# Mutating a minibinder against an archaeal cyclophilin-like protein

The target is a cyclophilin TM1367-like domain-containing protein from a Candidatus Bathyarchaeota archaeon.

Target sequence: MAVSKIPVKIIVEGLEESEGVLARILSPRTVDAIVRLLPLEGRAGVWQGGVYFAVPLKMGAEKPRETVKMGDLAYWPLGSAFCIFFEDMRPHTPVNLIGQITGSIEVFRRVRSGMRIRVERRID

Starting binder sequence: MSLKKRLVAEAVREFVRNGGQPEGAVRAYERFRRNGISQEEAEDMVRAMMLLAQDPELYRRWLAQ

Folding the sequences together gives this model.
Amino acid sequence: MAVSKIPVKIIVEGLEESEGVLARILSPRTVDAIVRLLPLEGRAGVWQGGVYFAVPLKMGAEKPRETVKMGDLAYWPLGSAFCIFFEDMRPHTPVNLIGQITGSIEVFRRVRSGMRIRVERRID
Amino acid sequence: MSLKKRLVAEAVREFVRNGGQPEGAVRAYERFRRNGISQEEAEDMVRAMMLLAQDPELYRRWLAQ
Repeated sequence: MAVSKIPVKIIVEGLEESEGVLARILSPRTVDAIVRLLPLEGRAGVWQGGVYFAVPLKMGAEKPRETVKMGDLAYWPLGSAFCIFFEDMRPHTPVNLIGQITGSIEVFRRVRSGMRIRVERRID
Repeated sequence: MSLKKRLVAEAVREFVRNGGQPEGAVRAYERFRRNGISQEEAEDMVRAMMLLAQDPELYRRWLAQ
């Protein structure tokens, strides 16, 4: 049986580490696909209210949401990207929610374009 | 260079120039569709654009093929 919640570390080059959790209840197919690809790594793009990096995943919409809240983790189907939101906002196109930040959210406000981000499963 | 490769290369440059905003991915998709690219293939081309845009070394190698 697959675990319903998967703890992750989120590591940004040159900044303090943060943490989150992926939750299958939010988007089970998307979360399963992401977990199979962990660890994920890419270079940051910065939006107002969020950070993203492209991932090698082809996934369509799943329970798509037109709004997100501070601390949400999401997959963005059009951009094939892992997204971290540090403000409430309305993404330009819908996203699949996949989890929540559980550590520092404020660290993501300091991410600059091109910084390396790594997401890996936290194993204890 | 093929039409599709030219379209992706142009999209990467525009996306990066405009700061990687999500509207840029929508615009790239729409441009591919206006050029007669199927929906499924246009989505694949946007995905390629996103990966290439975040990795200048990969983009350079991809162009040289």

All structures and effects on binding here were computed from predicted interfaces, and none was measured.

## 1. R47→D and L51→F

Mutating binder residues R47→D and L51→F made predicted affinity fall sharply from the starting design. Both sat in the binder's third helix, where R47 had rested against target K58 and S80, and L51 against target A54. The variant could not be placed reliably on the target, leaving no new contacts to explain the loss.

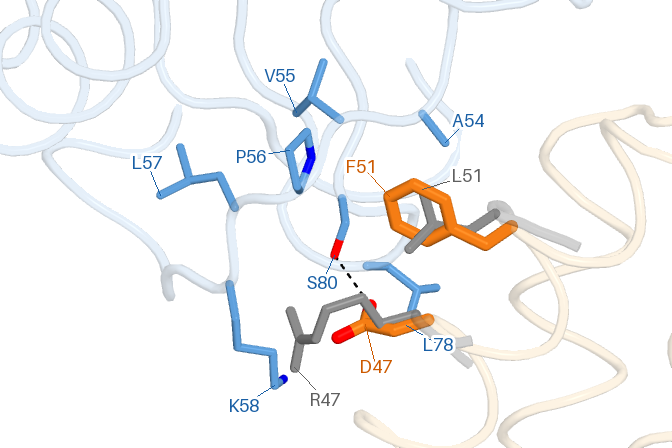
R47→D and L51→F near target A54, K58 and S80, with old side chains gray, new ones orange and target residues blue. Here and below, any dashes link polar atoms that lie close in one sampled model; the description keeps to bonds found in a majority of the models.

## 2. A25→N, V26→S and L51→D

With A25→N, V26→S and L51→D, the design scored far below the start. A25, in the second helix, had lain against target W76 and L78, while V26 grazed target L78, H92 and T93. Again, no dependable binding mode emerged. Each mutation replaced a nonpolar side chain with a polar one, which probably suited these largely hydrophobic contacts poorly.

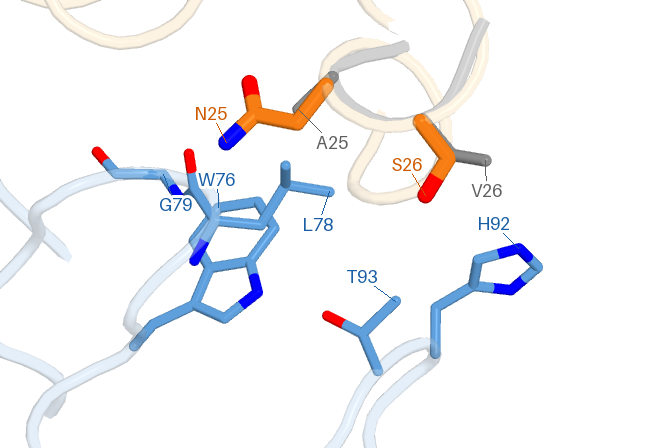
A25→N and V26→S near target W76, L78 and H92, with the variant laid onto the earlier design's pose.

## 3. L51→Y

Computed binding went up with L51→Y alone. Leucine had contacted only target A54, whereas tyrosine also covered V55 and P56 in the adjoining target loop and hydrogen-bonded to the V55 backbone. A large ring with a polar tip plausibly suited a surface offering both nonpolar side chains and exposed backbone. This design became the current lead.

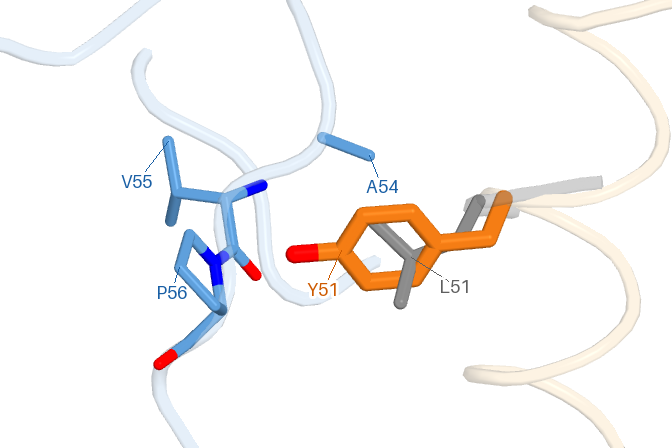
L51→Y beside target A54, V55 and P56.

## 4. G20→F

The mutation G20→F was expected to hurt binding relative to the current lead. Position 20, in the loop before the binder's second helix, kept its backbone hydrogen bond to target Y52, and the new ring settled against target G45. These contacts did not explain the decline, and the mutation was set aside.

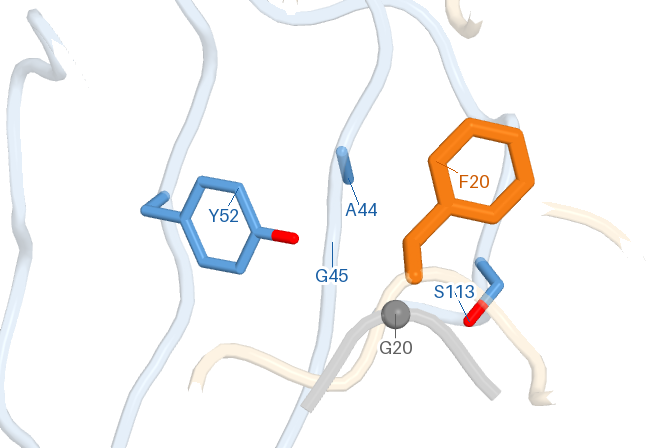
G20→F near target G45, Y52 and S113.

## 5. G20→F, P22→A and Y51→L

Predicted affinity rose when G20→F, P22→A and Y51→L were made together. F20 kept the bond to target Y52 and lay against S113. A22 retained proline's contacts with target W47 and W76 and added Y52. Both F20 and A22 now formed hydrogen bonds from their own backbones to that of target V46, while binder Q21 lost its bond there. Binder Q54 gained a bond to the target R43 backbone, and the restored L51 gave up tyrosine's bond to V55.

Proline lacks a backbone NH, so replacing it may have let this segment pair with the target strand. That could explain why F20 fared differently here, although no mutation can be credited alone. This became the current lead, differing from the start only by F20 and A22.

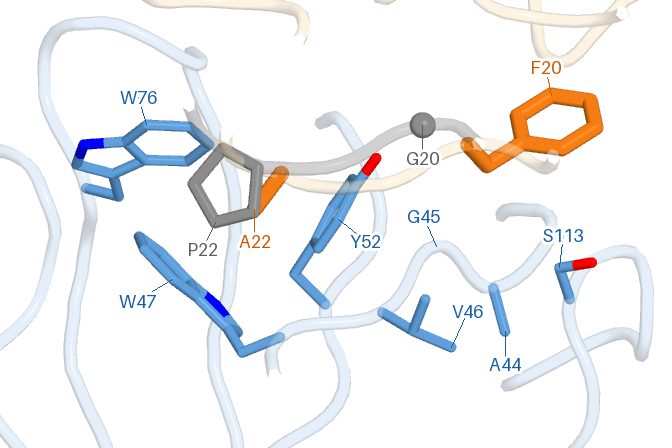
P22→A and G20→F near target V46, W47, Y52, W76 and S113.

## 6. A22→S and Y29→H

The predicted effect of A22→S with Y29→H was strongly negative. S22 stayed among target W47, Y52 and W76, but neither it nor binder F20 still bonded to the target V46 backbone. H29, further along the second helix, touched target L78 as tyrosine had. The lost backbone pairing was a likely cause, perhaps because a hydroxyl sat poorly among the aromatic rings.

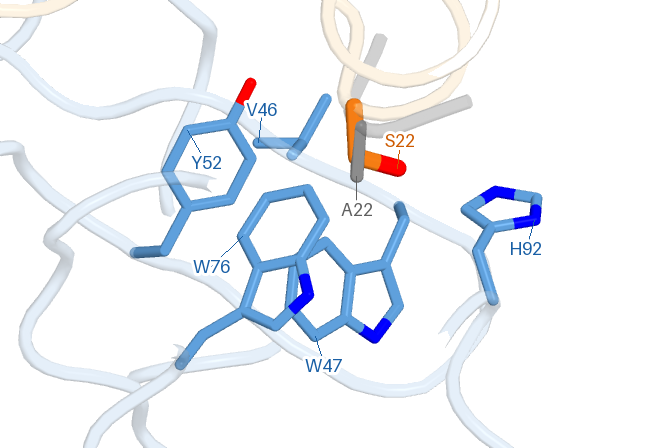
A22→S near target V46, W47, Y52 and W76.

## 7. F20→Y, Y29→F and V46→I

A design carrying F20→Y, Y29→F and V46→I scored below the current lead. Y20 preserved phenylalanine's contacts, and binder residues 29 and 46 both remained against target L78. Elsewhere, binder R47 gained a hydrogen bond to target S80, but L51 lost contact with target V55, and Q54 no longer nestled against target A54. These conservative changes may have shifted the third helix.

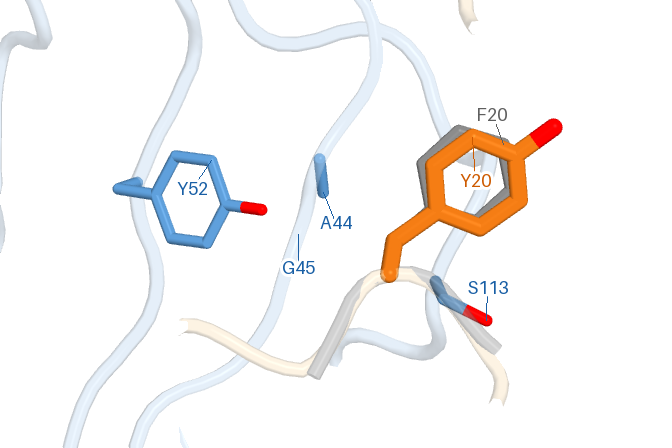
F20→Y near target G45, Y52 and S113.

## 8. M50→W

On its own, M50→W sent computed binding steeply down. The methionine, in the third helix, had fitted against target Y52 and G79, and the tryptophan variant had no trustworthy placement. A slim, flexible side chain can follow a tight surface, whereas the rigid indole was probably too bulky.

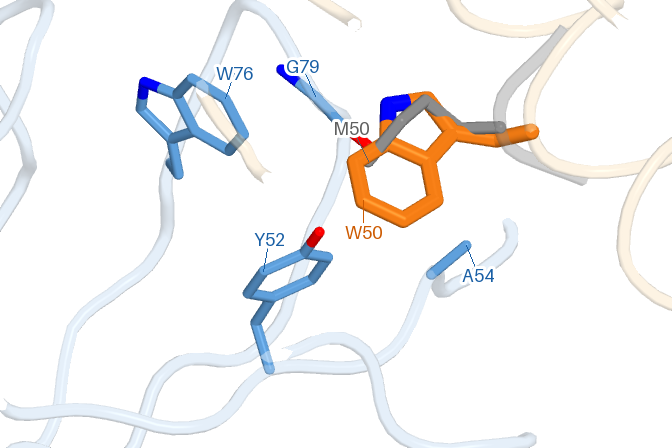
M50→W near target Y52, W76 and G79.

## 9. A22→E

Predicted affinity fell a long way with A22→E. Glutamate kept contact with target W47 and W76, left Y52, and reached P91 and H92, hydrogen-bonding to the latter. Meanwhile, binder residues 20 and 22 both lost their backbone bonds to target V46. The new bonds apparently could not repay the lost pairing and the cost of putting a charge among aromatic rings.

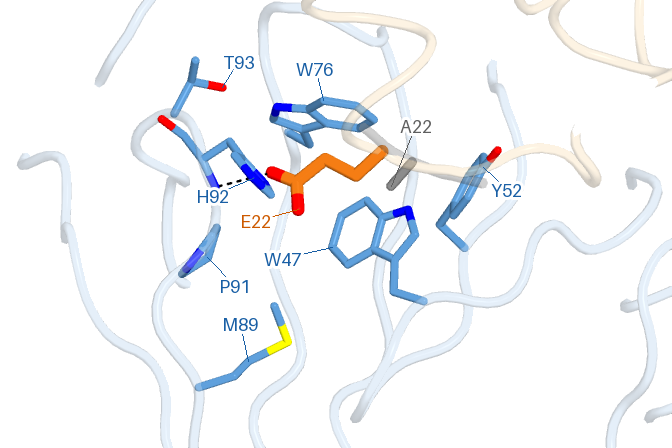
A22→E near target W47, W76, P91 and H92.

## 10. F15→L, V26→E and L51→G

Together, F15→L, V26→E and L51→G were expected to hurt binding badly. Position 15, in the first helix, still only brushed target Y52, and E26 stayed against target H92. G51, however, lost leucine's hold on target A54 and V55, and binder Q54 lost its bond to the A54 backbone. Glycine removes a side chain and tends to destabilize helices, making it a plausible contributor.

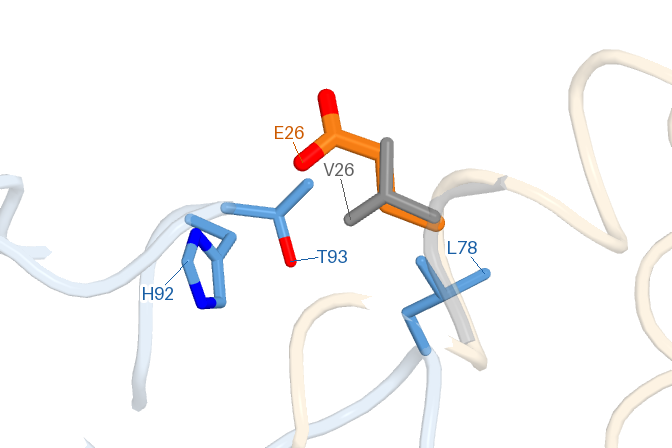
V26→E near target L78, H92 and T93.

## 11. A22→G, E40→M and D44→Y

Computed binding dropped heavily with A22→G, E40→M and D44→Y. G22 kept the backbone bond to target V46 but lost alanine's contacts with W47, Y52 and W76. In the third helix, Y44 leaned on target K58 where aspartate had made a salt bridge, and M40 lost glutamate's faint contact with that lysine. Backbone pairing at position 22 thus seemed insufficient to offset the lost methyl group and salt bridge.

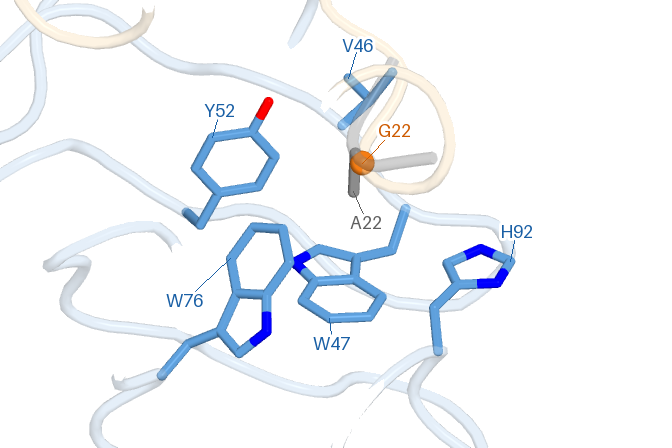
A22→G near target V46, W47, Y52 and W76.

## 12. E23→H, Y29→K and L51→Q

For E23→H, Y29→K and L51→Q, the predicted effect was negative. H23, in the second helix, stayed against target H92, but K29 scarcely reached target L78. Q51 hydrogen-bonded to the target V55 backbone, as tyrosine had in design 3, yet gave up the nonpolar contacts with A54 and V55. The comparison suggested that this bond was a poor substitute for hydrophobic coverage, though K29 may have shared the blame.

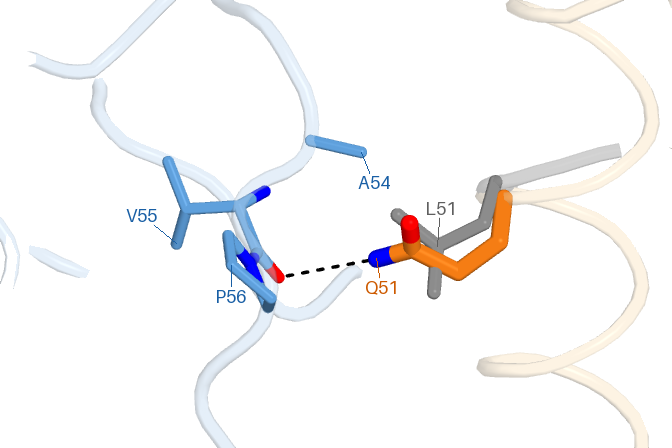
L51→Q beside target A54, V55 and P56.

## 13. F15→H and E23→K

The pair F15→H and E23→K scored far above the current lead. Phenylalanine had only skimmed target Y52, while histidine, whose ring carries polar nitrogens, hydrogen-bonded to it. K23 lay against target H92 much as glutamate had, so the contacts did not reveal what reversing the charge contributed. Binder Q54 also gained contact with target G42. The new hydrogen bond offered a reasonable explanation, but neither mutation was tested alone. Both were carried forward in the new lead.

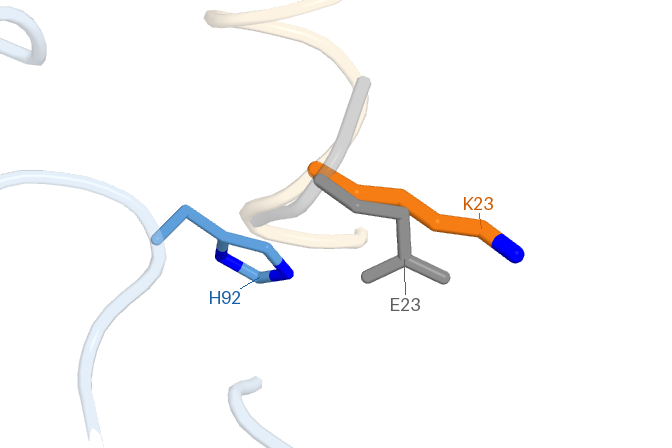
E23→K beside target H92.

## 14. Q21→D, A22→P and R47→A

Predicted affinity fell after Q21→D, A22→P and R47→A. P22 touched target V46, W47, Y52, W76 and H92, but the V46 backbone bonds from binder positions 20 and 22 disappeared, consistent with proline's missing NH. D21 made no lasting contact. A47 removed a positive charge near target K58, along with most of arginine's contact with K58 and S80, so any relief from repulsion was apparently outweighed.

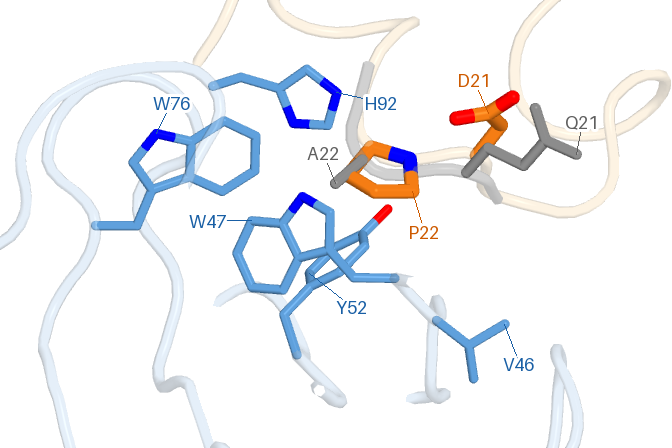
A22→P and Q21→D near target V46, W47, Y52 and W76.

## 15. L51→V and Q54→V

With L51→V and Q54→V, computed binding went down markedly. Leucine had spanned target A54, V55 and P56 in the current lead, but the shorter valine hardly reached A54. Binder Q54, late in the third helix, had hydrogen-bonded to the backbones of target R43 and A54, whereas V54 merely rested on R43. This end of the helix seemed to need both reach and a polar amide.

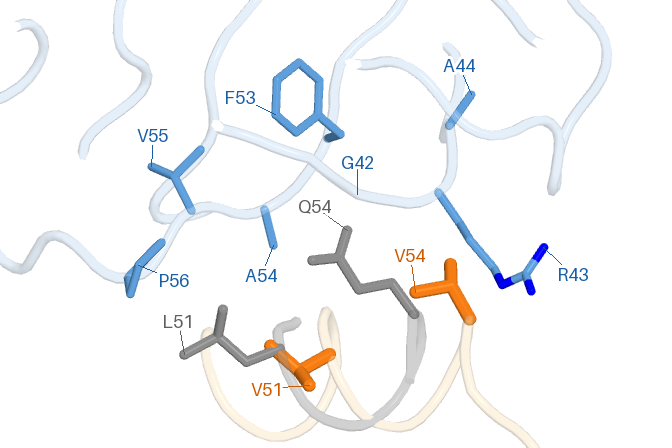
Q54→V and L51→V near target R43, A54, V55 and P56.

## 16. H15→V, A22→W and Q54→K

Combining H15→V, A22→W and Q54→K had a large negative predicted effect, and the complex could not be modelled with confidence. Valine could not reproduce histidine's bond to target Y52, and lysine lacked the amide with which glutamine had engaged the target backbone. Tryptophan was also probably too large for alanine's niche. Their separate costs remained unknown.

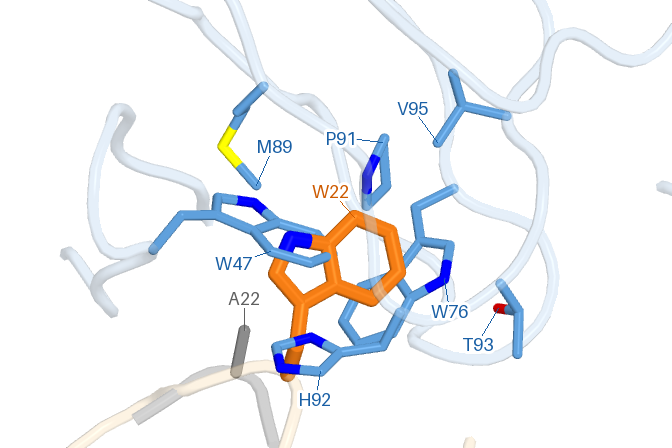
A22→W near target W47, W76 and H92, with the variant laid onto the earlier design's pose.

## 17. A22→S, K23→D and E40→K

The design with A22→S, K23→D and E40→K scored well below the current lead. S22 kept target W47 but left Y52 and W76, and both it and D23 hydrogen-bonded to target H92. K40 had no stable contact. As in design 6, serine at position 22 coincided with loss of the V46 backbone pairing, and bonds to H92 appeared to be poor compensation, as in design 9.

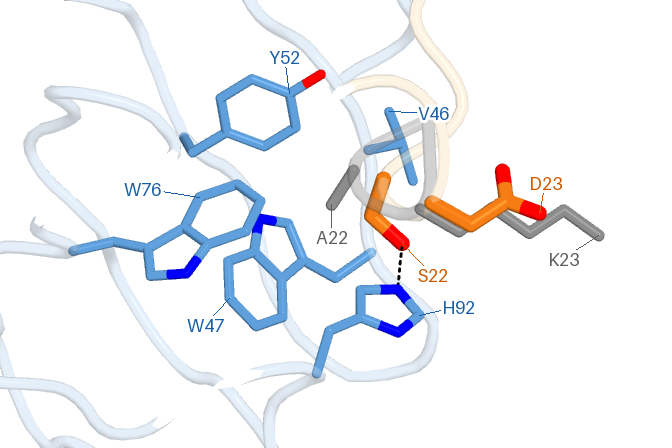
A22→S and K23→D near target V46, W47 and H92.

## 18. G19→H, R47→K and P56→I

The mutations G19→H, R47→K and P56→I were expected to hurt binding. Binder loop residue 19 kept its backbone bond to target S113, and K47 lay against target K58 and S80 as arginine had. I56, in the fourth helix, lost proline's marginal contact with target R43. Such small differences did not account for the decline, and the current lead stood.

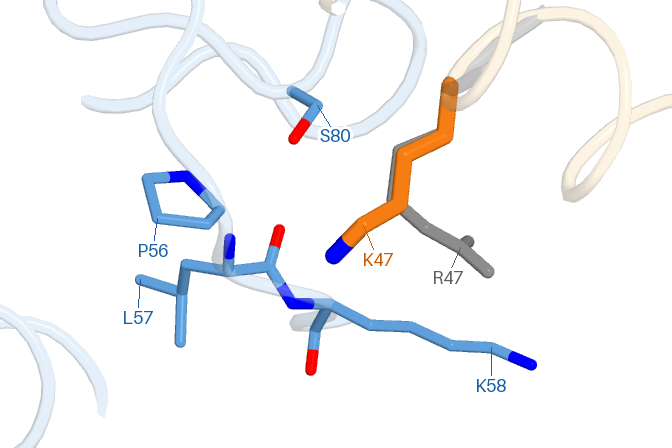
R47→K near target K58 and S80.

## What this target wants from a binder

Design 13 was the best overall, carrying F15→H, G20→F, P22→A and E23→K. Its interface was confidently modelled, and its predicted affinity was far above that of the start.

Final binder sequence: MSLKKRLVAEAVREHVRNGFQAKGAVRAYERFRRNGISQEEAEDMVRAMMLLAQDPELYRRWLAQ

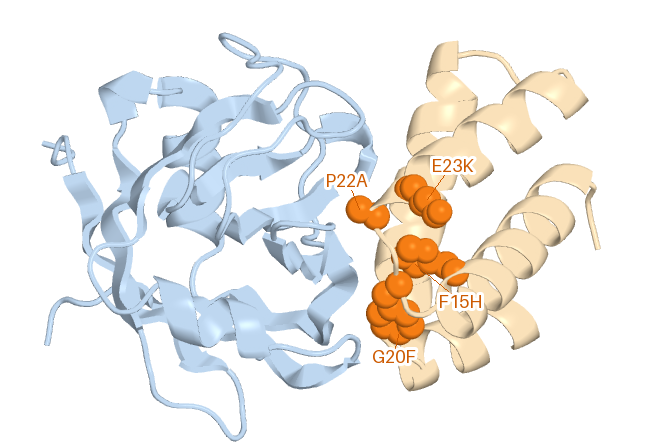
The final complex, with the target pale blue, the binder pale orange and side chains that differ from the start as orange spheres.

The predictions favored pairing the backbone of binder residues 20 and 22 with target V46, supported by backbone bonds from G19 to target S113 and from F20 to Y52. Position 22 was best served by alanine, which offered both a free NH and a small nonpolar side chain for target W47, Y52 and W76. Designs that replaced it with glycine, serine, glutamate, proline or tryptophan all scored lower. F20 was favored only alongside A22, and H15, bonding to target Y52, was favored jointly with K23 beside target H92.

Along the third helix, the predictions favored a flexible methionine at 50, a sizeable hydrophobic side chain at 51 and glutamine at 54 to bond with the target backbone. Tyrosine outscored leucine at 51 in the starting design but was never tried with A22. The best design also kept binder Y29 and V46 against target L78, and the salt bridge from D44 to target K58, although these were never tested singly.

The clearest things to avoid, by these predictions, were extra bulk at 50 and a long acidic side chain at 22. Combined mutations also argued against shrinking residue 51, or trading nonpolar contacts and backbone pairing for new polar contacts nearby.